Biochemist: The target is carbonic anhydrase from Phascolarctobacterium: MATLLQEILTNNHEFLANNKCTKEISKYPQKKFALLTCMDTRLVELINKALGIHRGDAKIIQNAGTSLIGEMGETVKSLLLTIYVFDIKEIFIVGHYDCGVALTSSKDILHNMRSRGVSEQQLKLIEKDFQVWLDPYTDPAKNVLTVIKKLKANPFIPNDIPIHGLIIDPHTGKLDLLADGYKET

The starting binder is a nanobody: QVQLQESGGGLVQAGGSLRLSCAASGRTSSIEMSGWFRKAPGKEREFVAAIELKSGTTYYADSVKGRFAFSRDNAKNTVYLQMNSLKPEDTAVYYCVADSIVITRPPRASYYDYWGQGTQVTVSS

Predicted starting complex, target first:
């Protein structure tokens, strides 16, 4: 019986055998943009095809719910690196319909953690973090607009970088425009 | 913070006209989008109209197209909604709204951060 690790290593061996052409790709994104989107499993490959991007085109950041947590959390720091180190010129915030984060309450995750043996003392330490993040998060499209407003208010994000907001259908890949960043730069 | 103050509501007979005003105060330079929603008793809030303040591009709900029109006085930080050919169905509390980004999908009330107190418009038959 093969483990998932064994399957991945076998697949990698076959991938290398069937793909002999090596292509040098720059670390600097050719299309000069950064993408923040969701880690939803349905966006795997779909998001790249729907946006028409290939290896080397863009910097891609994926997290739970296309969220910004804190003014200088890891996602913001990643975006700052794309701007100041990797010379991106614009930012795309792409949420998706039917977002699992929008359907998850703080009570849901705390309940599941308790069921897996997380102690009440430990749950108390994280409870407010989940409440502040998850309980107001009900609309992925509203979240995209909120993320844009947070980035535009951040003093380290230059004013001349347009920030666009879109939402994708995770079943079809259809994109709907929520905010055109060119109208504000 | 931005504060919005509506005026110009009132009672009017069907077929008549009213002009609503929305004056903005506070950090008005941050406003990119302005608009109107309305709430009739027993109904949910309904999109009426919106304007992109820099470009002048306007959006109207189908129910008001051709009857309602925006204008603005840039010096006063004020937008106006001219409401013509009013119908009893237009009876509602009208709320001025604004936001700090341009919103391509204007009908969603939850997208707007700033709301006025509302002004009553009553259209009698």
């Amino acid at each position: 019986m093969a483990t998932l690790l064994q399957e991945i290593l076998t697949n990698n061996h076959e991938f290398l055998a069937n793909n002999k052409c090596t292509k040098e790709i720059s670390k600097y994104p050719q299309k000069k943009f950064a993408l923040l989107t969701c880690m939803d499993t349905r966006l795997v490959e779909l998001i790249n095809k729907a946006l028409g991007i290939h290896r080397g085109d863009a910097k891609i950041i994926q997290n739970a719910g296309t969220s910004l947590i804190g003014e200088m959390g890891e996602t913001v720091k990643s975006l700052l690196l794309t701007i100041y180190v990797f010379d991106i010129k614009e930012i795309f915030i792409v949420g998706h319909y039917d977002c699992g984060v929008a359907l998850t309450s703080s009570k849901d995750i705390l309940h599941n953690m308790r069921s897996r043996g997380v102690s009440e003392q430990q749950l108390k330490l994280i409870e407010k973090d989940f409440q502040v993040w998850l309980d107001p998060y009900t609309d992925p499209a509203k979240n995209v607009l909120t993320v844009i407003k947070k980035l535009k208010a951040n003093p380290f994000i230059p004013n001349d970088i347009p920030i666009h907001g879109l939402i994708i259908d995770p079943h079809t890949g259809k994109l709907d425009l929520l905010a055109d960043g060119y109208k504000e730069t | 913070q931005v504060q919005l103050q509506e005026s110009g509501g009132g009672l009017v007979q069907a077929g008549g006209s009213l002009r609503l005003s929305c004056a903005a105060s506070g950090r008005t330079s941050s406003i990119e989008m302005s608009g109107w929603f309305r709430k009739a008793p027993g109904k949910e809030r309904e999109f009426v109209a919106a304007i992109e303040l820099k470009s002048g591009t306007t959006y109207y709900a189908d129910s008001v197209k051709g009857r309602f029109a925006f204008s603005r006085d840039n010096a006063k930080n004020t937008v106006y909604l001219q409401m013509n050919s009013l119908k009893p169905e237009d009876t509602a509390v009208y709320y001025c709204v604004a936001d700090s980004i341009v919103i391509t999908r204007p009908p969603r009330a939850s997208y707007y951060d700033y709301w006025g107190q509302g002004t009553q418009v009553t259209v009698s038959s």

Where do they meet?

Structural biologist: At a target helix running through Ala141, Leu145 and Lys149, a strand around Leu178, and nearby Lys183 and Glu184. The nanobody reaches them mostly through CDR3, with CDR1 and CDR2 alongside. Numbering is sequential along each chain, with no antibody scheme. All structures and changes in binding here are computed rather than measured.

Biochemist: What does E32A do in CDR1?

Structural biologist: It ranks about level with the start, which remains the incumbent, our best design so far. Binder Glu32 rests against target Glu184, whereas alanine only grazes it, so that contact seems dispensable.

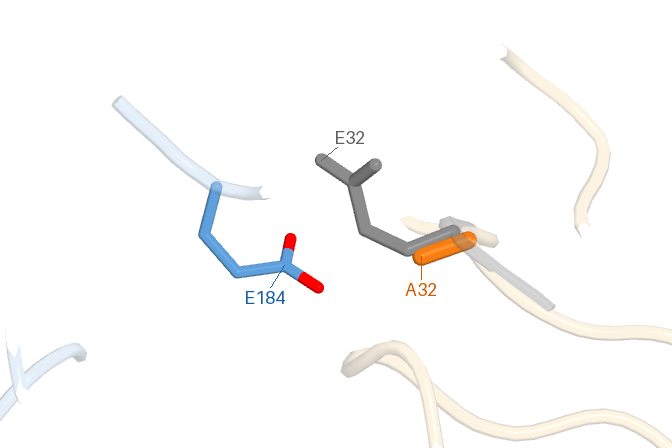
E32A beside target Glu184, with the old side chain gray, the new one orange and the target blue. Each close-up shows one of several predicted models, with close polar atoms joined by dashes; the description keeps to bonds found in a majority of the models.

Biochemist: And T104E with D113S, both in CDR3?

Structural biologist: The pair ranks far lower. Binder Thr104 lies along target Leu177 and Leu178, hydrogen-bonding to the latter's backbone, while binder Asp113 forms a salt bridge with target Lys149. The variant cannot be placed reliably, and either edit could be responsible.

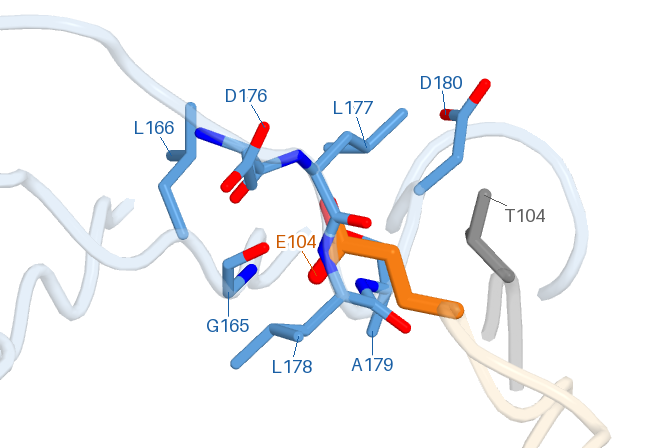
T104E, laid onto the earlier pose, near target Asp176, Leu177, Leu178 and Asp180.

Biochemist: What about I101T, in the same loop?

Structural biologist: It is far inferior by the score. Binder Ile101 nestles among target Leu145, Ile148, Lys149, Lys152 and Glu184. Threonine gives no dependable binding mode; being smaller and more polar, it probably covers this patch of hydrocarbon poorly.

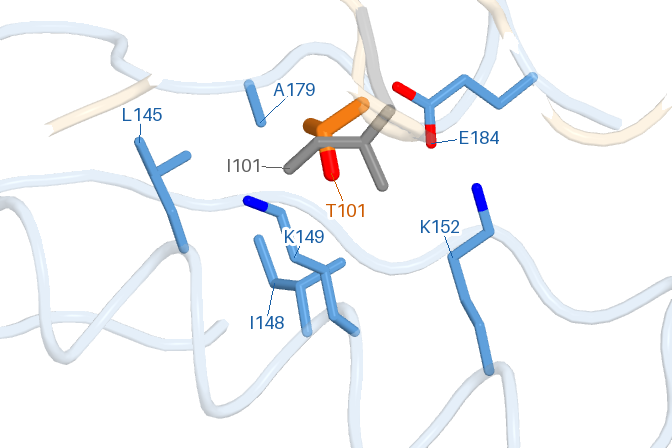
I101T among target Leu145, Ile148, Lys149 and Lys152.

Biochemist: How does T104F fare?

Structural biologist: Its rank is essentially unchanged, so the incumbent stays. Phenylalanine keeps the packing against target Leu177 and Leu178 and the backbone-to-backbone hydrogen bond. Threonine's additional hydrogen bond disappears, as does the salt bridge from binder Arg105 to target Asp176, suggesting neither is essential.

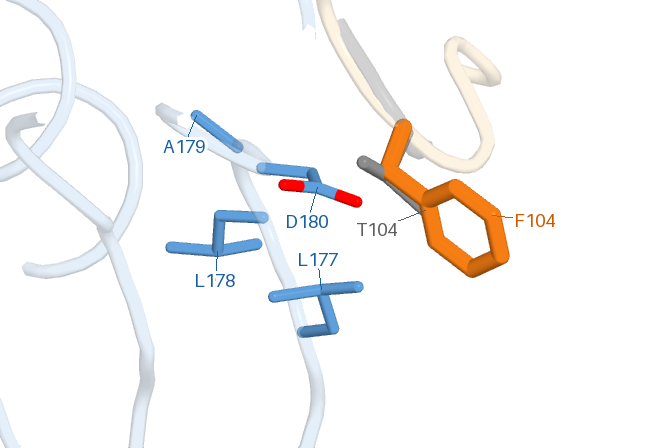
T104F beside target Leu177, Leu178, Ala179 and Asp180.

Biochemist: What happens with I101R?

Structural biologist: It ranks far lower. Isoleucine's fit against the target helix gives way to an uncertain placement. A long, positive side chain plausibly sits badly beside target Leu145, Lys149 and Lys152.

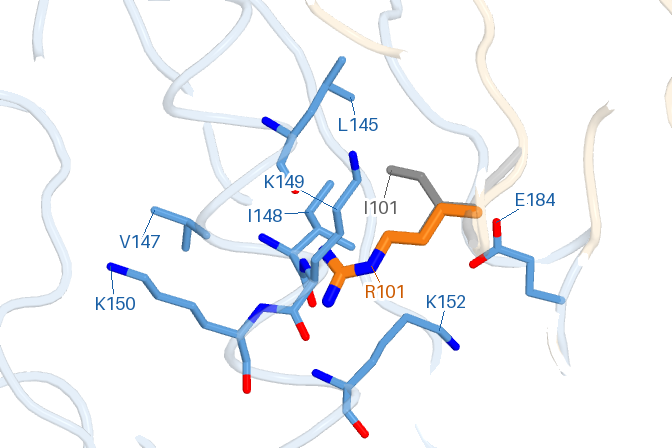
I101R, laid onto the earlier pose, near target Leu145, Lys149 and Lys152.

Biochemist: And E52D, in CDR2?

Structural biologist: By the score, it is far inferior. Binder Glu52 touches target Lys183 and forms a salt bridge with it. Aspartate keeps the charge, yet yields no trustworthy complex, perhaps because it is one carbon too short.

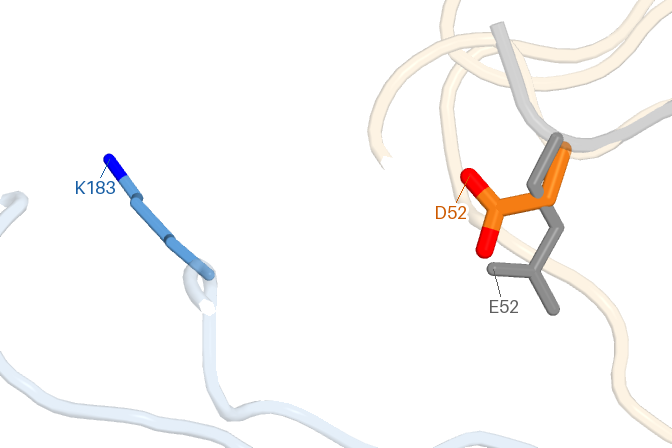
E52D beside target Lys183.

Biochemist: What does Y111F do in CDR3?

Structural biologist: It ranks higher and becomes the incumbent. Without its hydroxyl, the ring still meets target Ala141, Lys142 and Leu145 and now reaches Leu178, while its backbone keeps a hydrogen bond to Lys149. This largely nonpolar surface may prefer a less polar ring. Elsewhere, binder Ile101 loses touch with target Ile148, and binder Arg105 moves away from like-charged target Lys174.

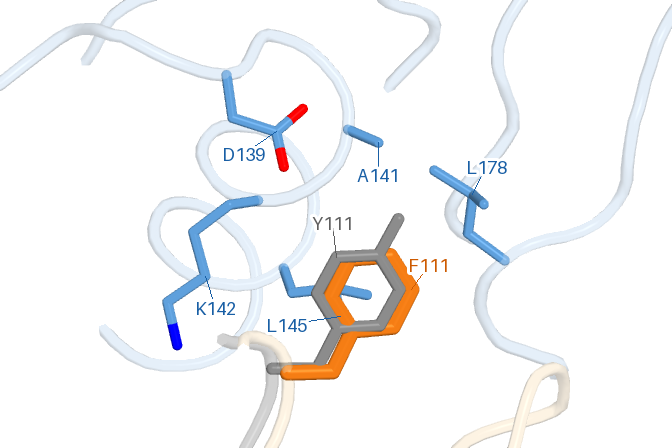
Y111F against target Ala141, Lys142, Leu145 and Leu178.

Biochemist: What about V102N with F111Y, both in CDR3?

Structural biologist: Together they rank lower. Binder Val102 contacts target Lys183 and Glu184; asparagine adds a hydrogen bond to Glu184 but lets go of Lys183. The restored tyrosine lacks the contact with target Leu178 and the bond to Lys149. That reversal undoes an earlier gain, so asparagine's own effect is unclear.

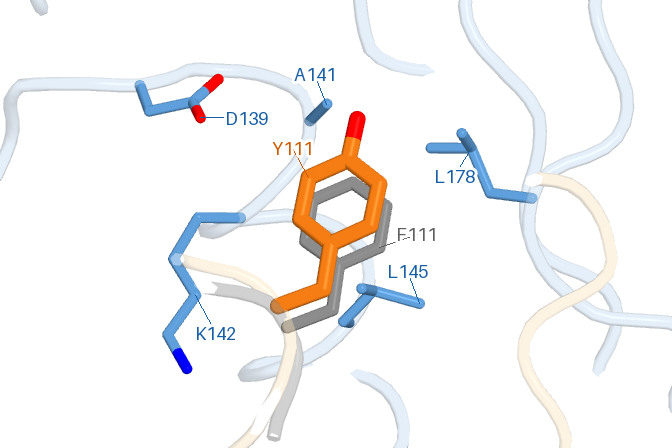
F111Y near target Ala141, Lys142, Leu145 and Leu178.

Biochemist: How does I101Y compare?

Structural biologist: It ranks far below the incumbent. There, isoleucine contacts target Leu145, Lys149, Lys152 and Glu184, but tyrosine leaves the placement unresolved. Its broad, rigid ring may not fit that space.

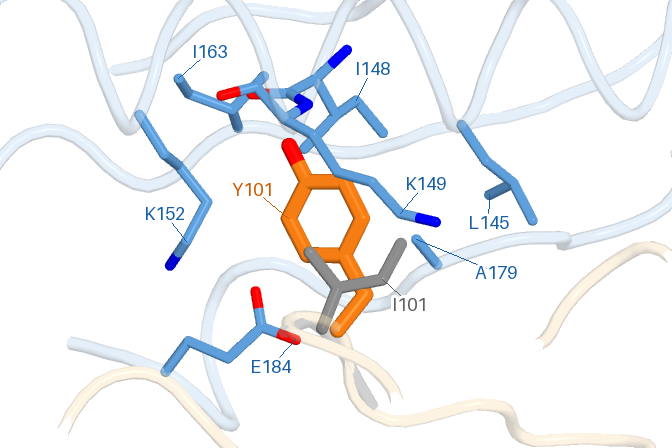
I101Y, laid onto the earlier pose, among target Leu145, Ile148, Lys149 and Lys152.

Biochemist: This round combines K54R in CDR2 with S100P in CDR3. What follows?

Structural biologist: The pair is superior by the score, and both edits are carried forward. Binder Lys54 only brushes target Lys183 and Glu184, whereas arginine lies against Glu184 and hydrogen-bonds to its backbone. Binder Ser100 hardly reaches target Lys149, whereas proline leans on it and may stiffen the loop. Neither edit can be credited alone.

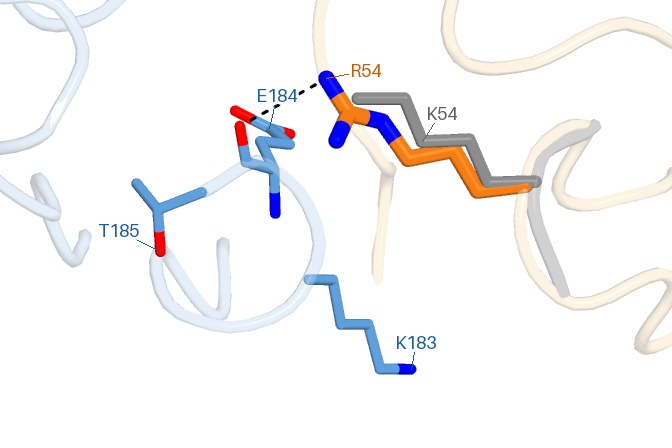
K54R beside target Lys183, Glu184 and Thr185.

Biochemist: And R105A, in CDR3?

Structural biologist: It ranks higher and joins the incumbent. Arginine's salt bridge to target Asp176 goes, but alanine settles against target Leu178 with a backbone-to-backbone hydrogen bond. Binder Thr104 exchanges some contacts with target Leu177 and Leu178 for a hydrogen bond to Asp180's backbone. A small side chain may let the loop pair more closely with the strand.

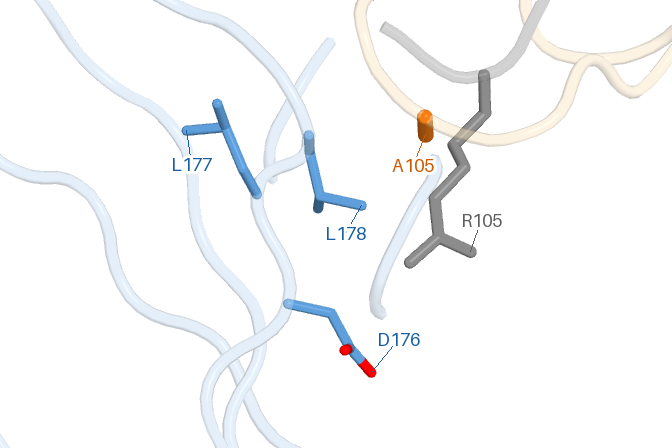
R105A beside target Asp176, Leu177 and Leu178.

Biochemist: What comes of E52S?

Structural biologist: A far lower rank. Serine makes no lasting target contact, so the salt bridge to target Lys183 is gone, and binder Val102 also loses that lysine. Taken with E52D, this suggests that both charge and reach matter.

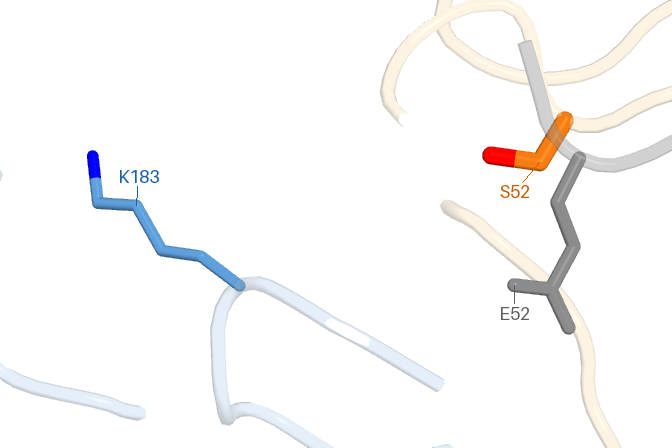
E52S beside target Lys183.

Biochemist: And F111T?

Structural biologist: It is far inferior by the score. Threonine retains target Leu145 and the backbone bond to Lys149 but loses Ala141 and Lys142. It seems too small to span the helix surface as the ring does.

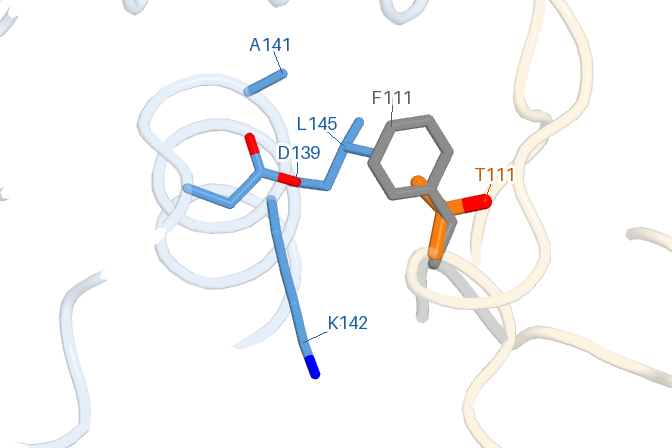
F111T near target Ala141, Lys142 and Leu145.

Biochemist: Where does A105Y rank?

Structural biologist: Lower than the incumbent. Alanine's packing and backbone bond with target Leu178 vanish, and tyrosine finds no persistent contact instead. As with arginine, bulk may hinder pairing with the strand.

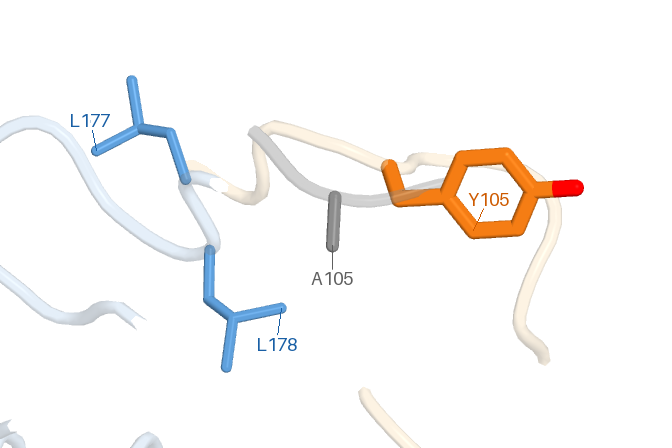
A105Y beside target Leu177 and Leu178.

Biochemist: What does R54E do?

Structural biologist: It ranks far lower. Glutamate loses arginine's packing and hydrogen bond with target Glu184, and holds on to nothing in their place. Repulsion between the two acids is a plausible cause.

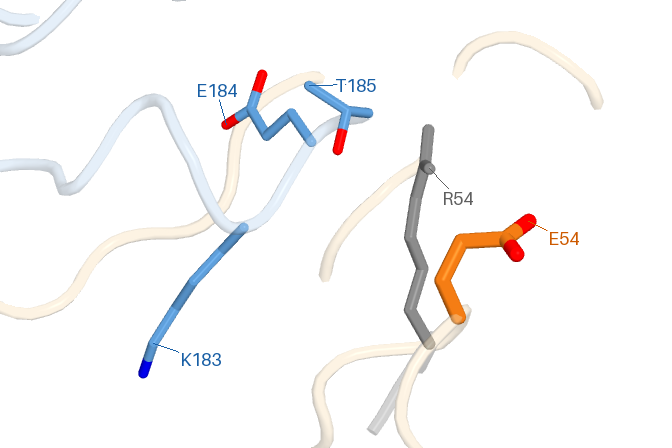
R54E near target Lys183, Glu184 and Thr185.

Biochemist: How about E32F with I101T?

Structural biologist: That combination is far inferior by the score. Both original residues touch target Glu184, with isoleucine also covering the helix, and the variant has no reliable placement. I101T alone is already very costly in the starting design, so this says little about binder Phe32.

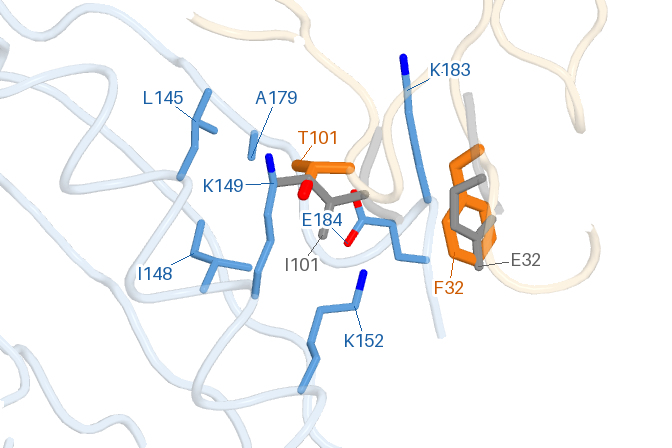
I101T and E32F with target Leu145, Lys149, Lys183 and Glu184.

Biochemist: And I101Q?

Structural biologist: It ranks far lower. Isoleucine's seat against target Leu145 and Ile148 is replaced by no convincing arrangement. Glutamine is flexible, but its polar amide probably suits those nonpolar side chains poorly.

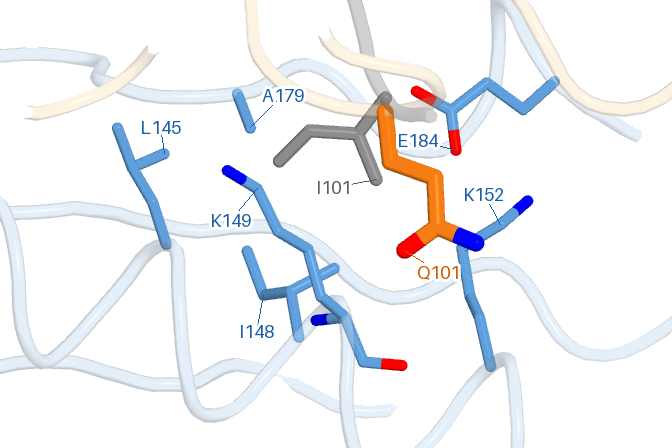
I101Q, laid onto the earlier pose, among target Leu145, Ile148, Lys149 and Lys152.

Biochemist: Which design is best overall?

Structural biologist: The one carrying K54R, S100P, R105A and Y111F. It ranks far higher than the start, and its interface is predicted with confidence: QVQLQESGGGLVQAGGSLRLSCAASGRTSSIEMSGWFRKAPGKEREFVAAIELRSGTTYYADSVKGRFAFSRDNAKNTVYLQMNSLKPEDTAVYYCVADPIVITAPPRASFYDYWGQGTQVTVSS

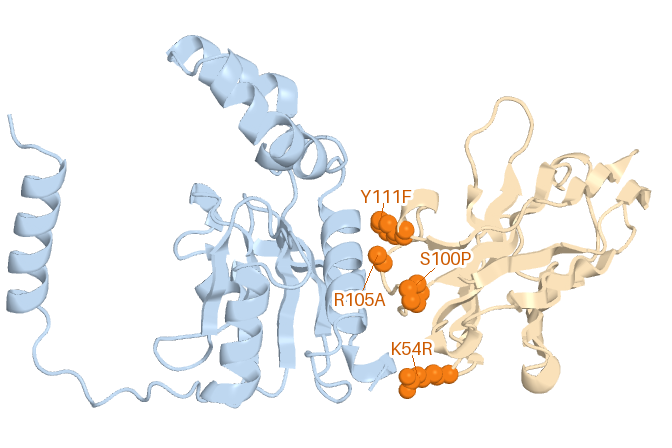
The final complex, with the target pale blue, the binder pale orange and side chains that differ from the start as orange spheres.

Biochemist: So what does this target want from a binder?

Structural biologist: The predictions favor nonpolar packing against the target helix, from binder Ile101 and Phe111. Along the target strand at Leu178, they favor backbone pairing, with a small alanine at binder position 105, while position 104 accepts threonine or, in the starting design, phenylalanine.

Around that core, they favor binder Glu52 reaching target Lys183, Val102 beside it, and Arg54 and Pro100, as a pair, meeting target Glu184 and Lys149. Binder Asp99 and Asp113 keep salt bridges to target Lys149, though their individual worth is untested.

The predictions disfavor polar, charged or bulky replacements for binder Ile101, shorter side chains at 52, an acid at 54, bulk at 105 and a small polar residue in place of the ring at 111.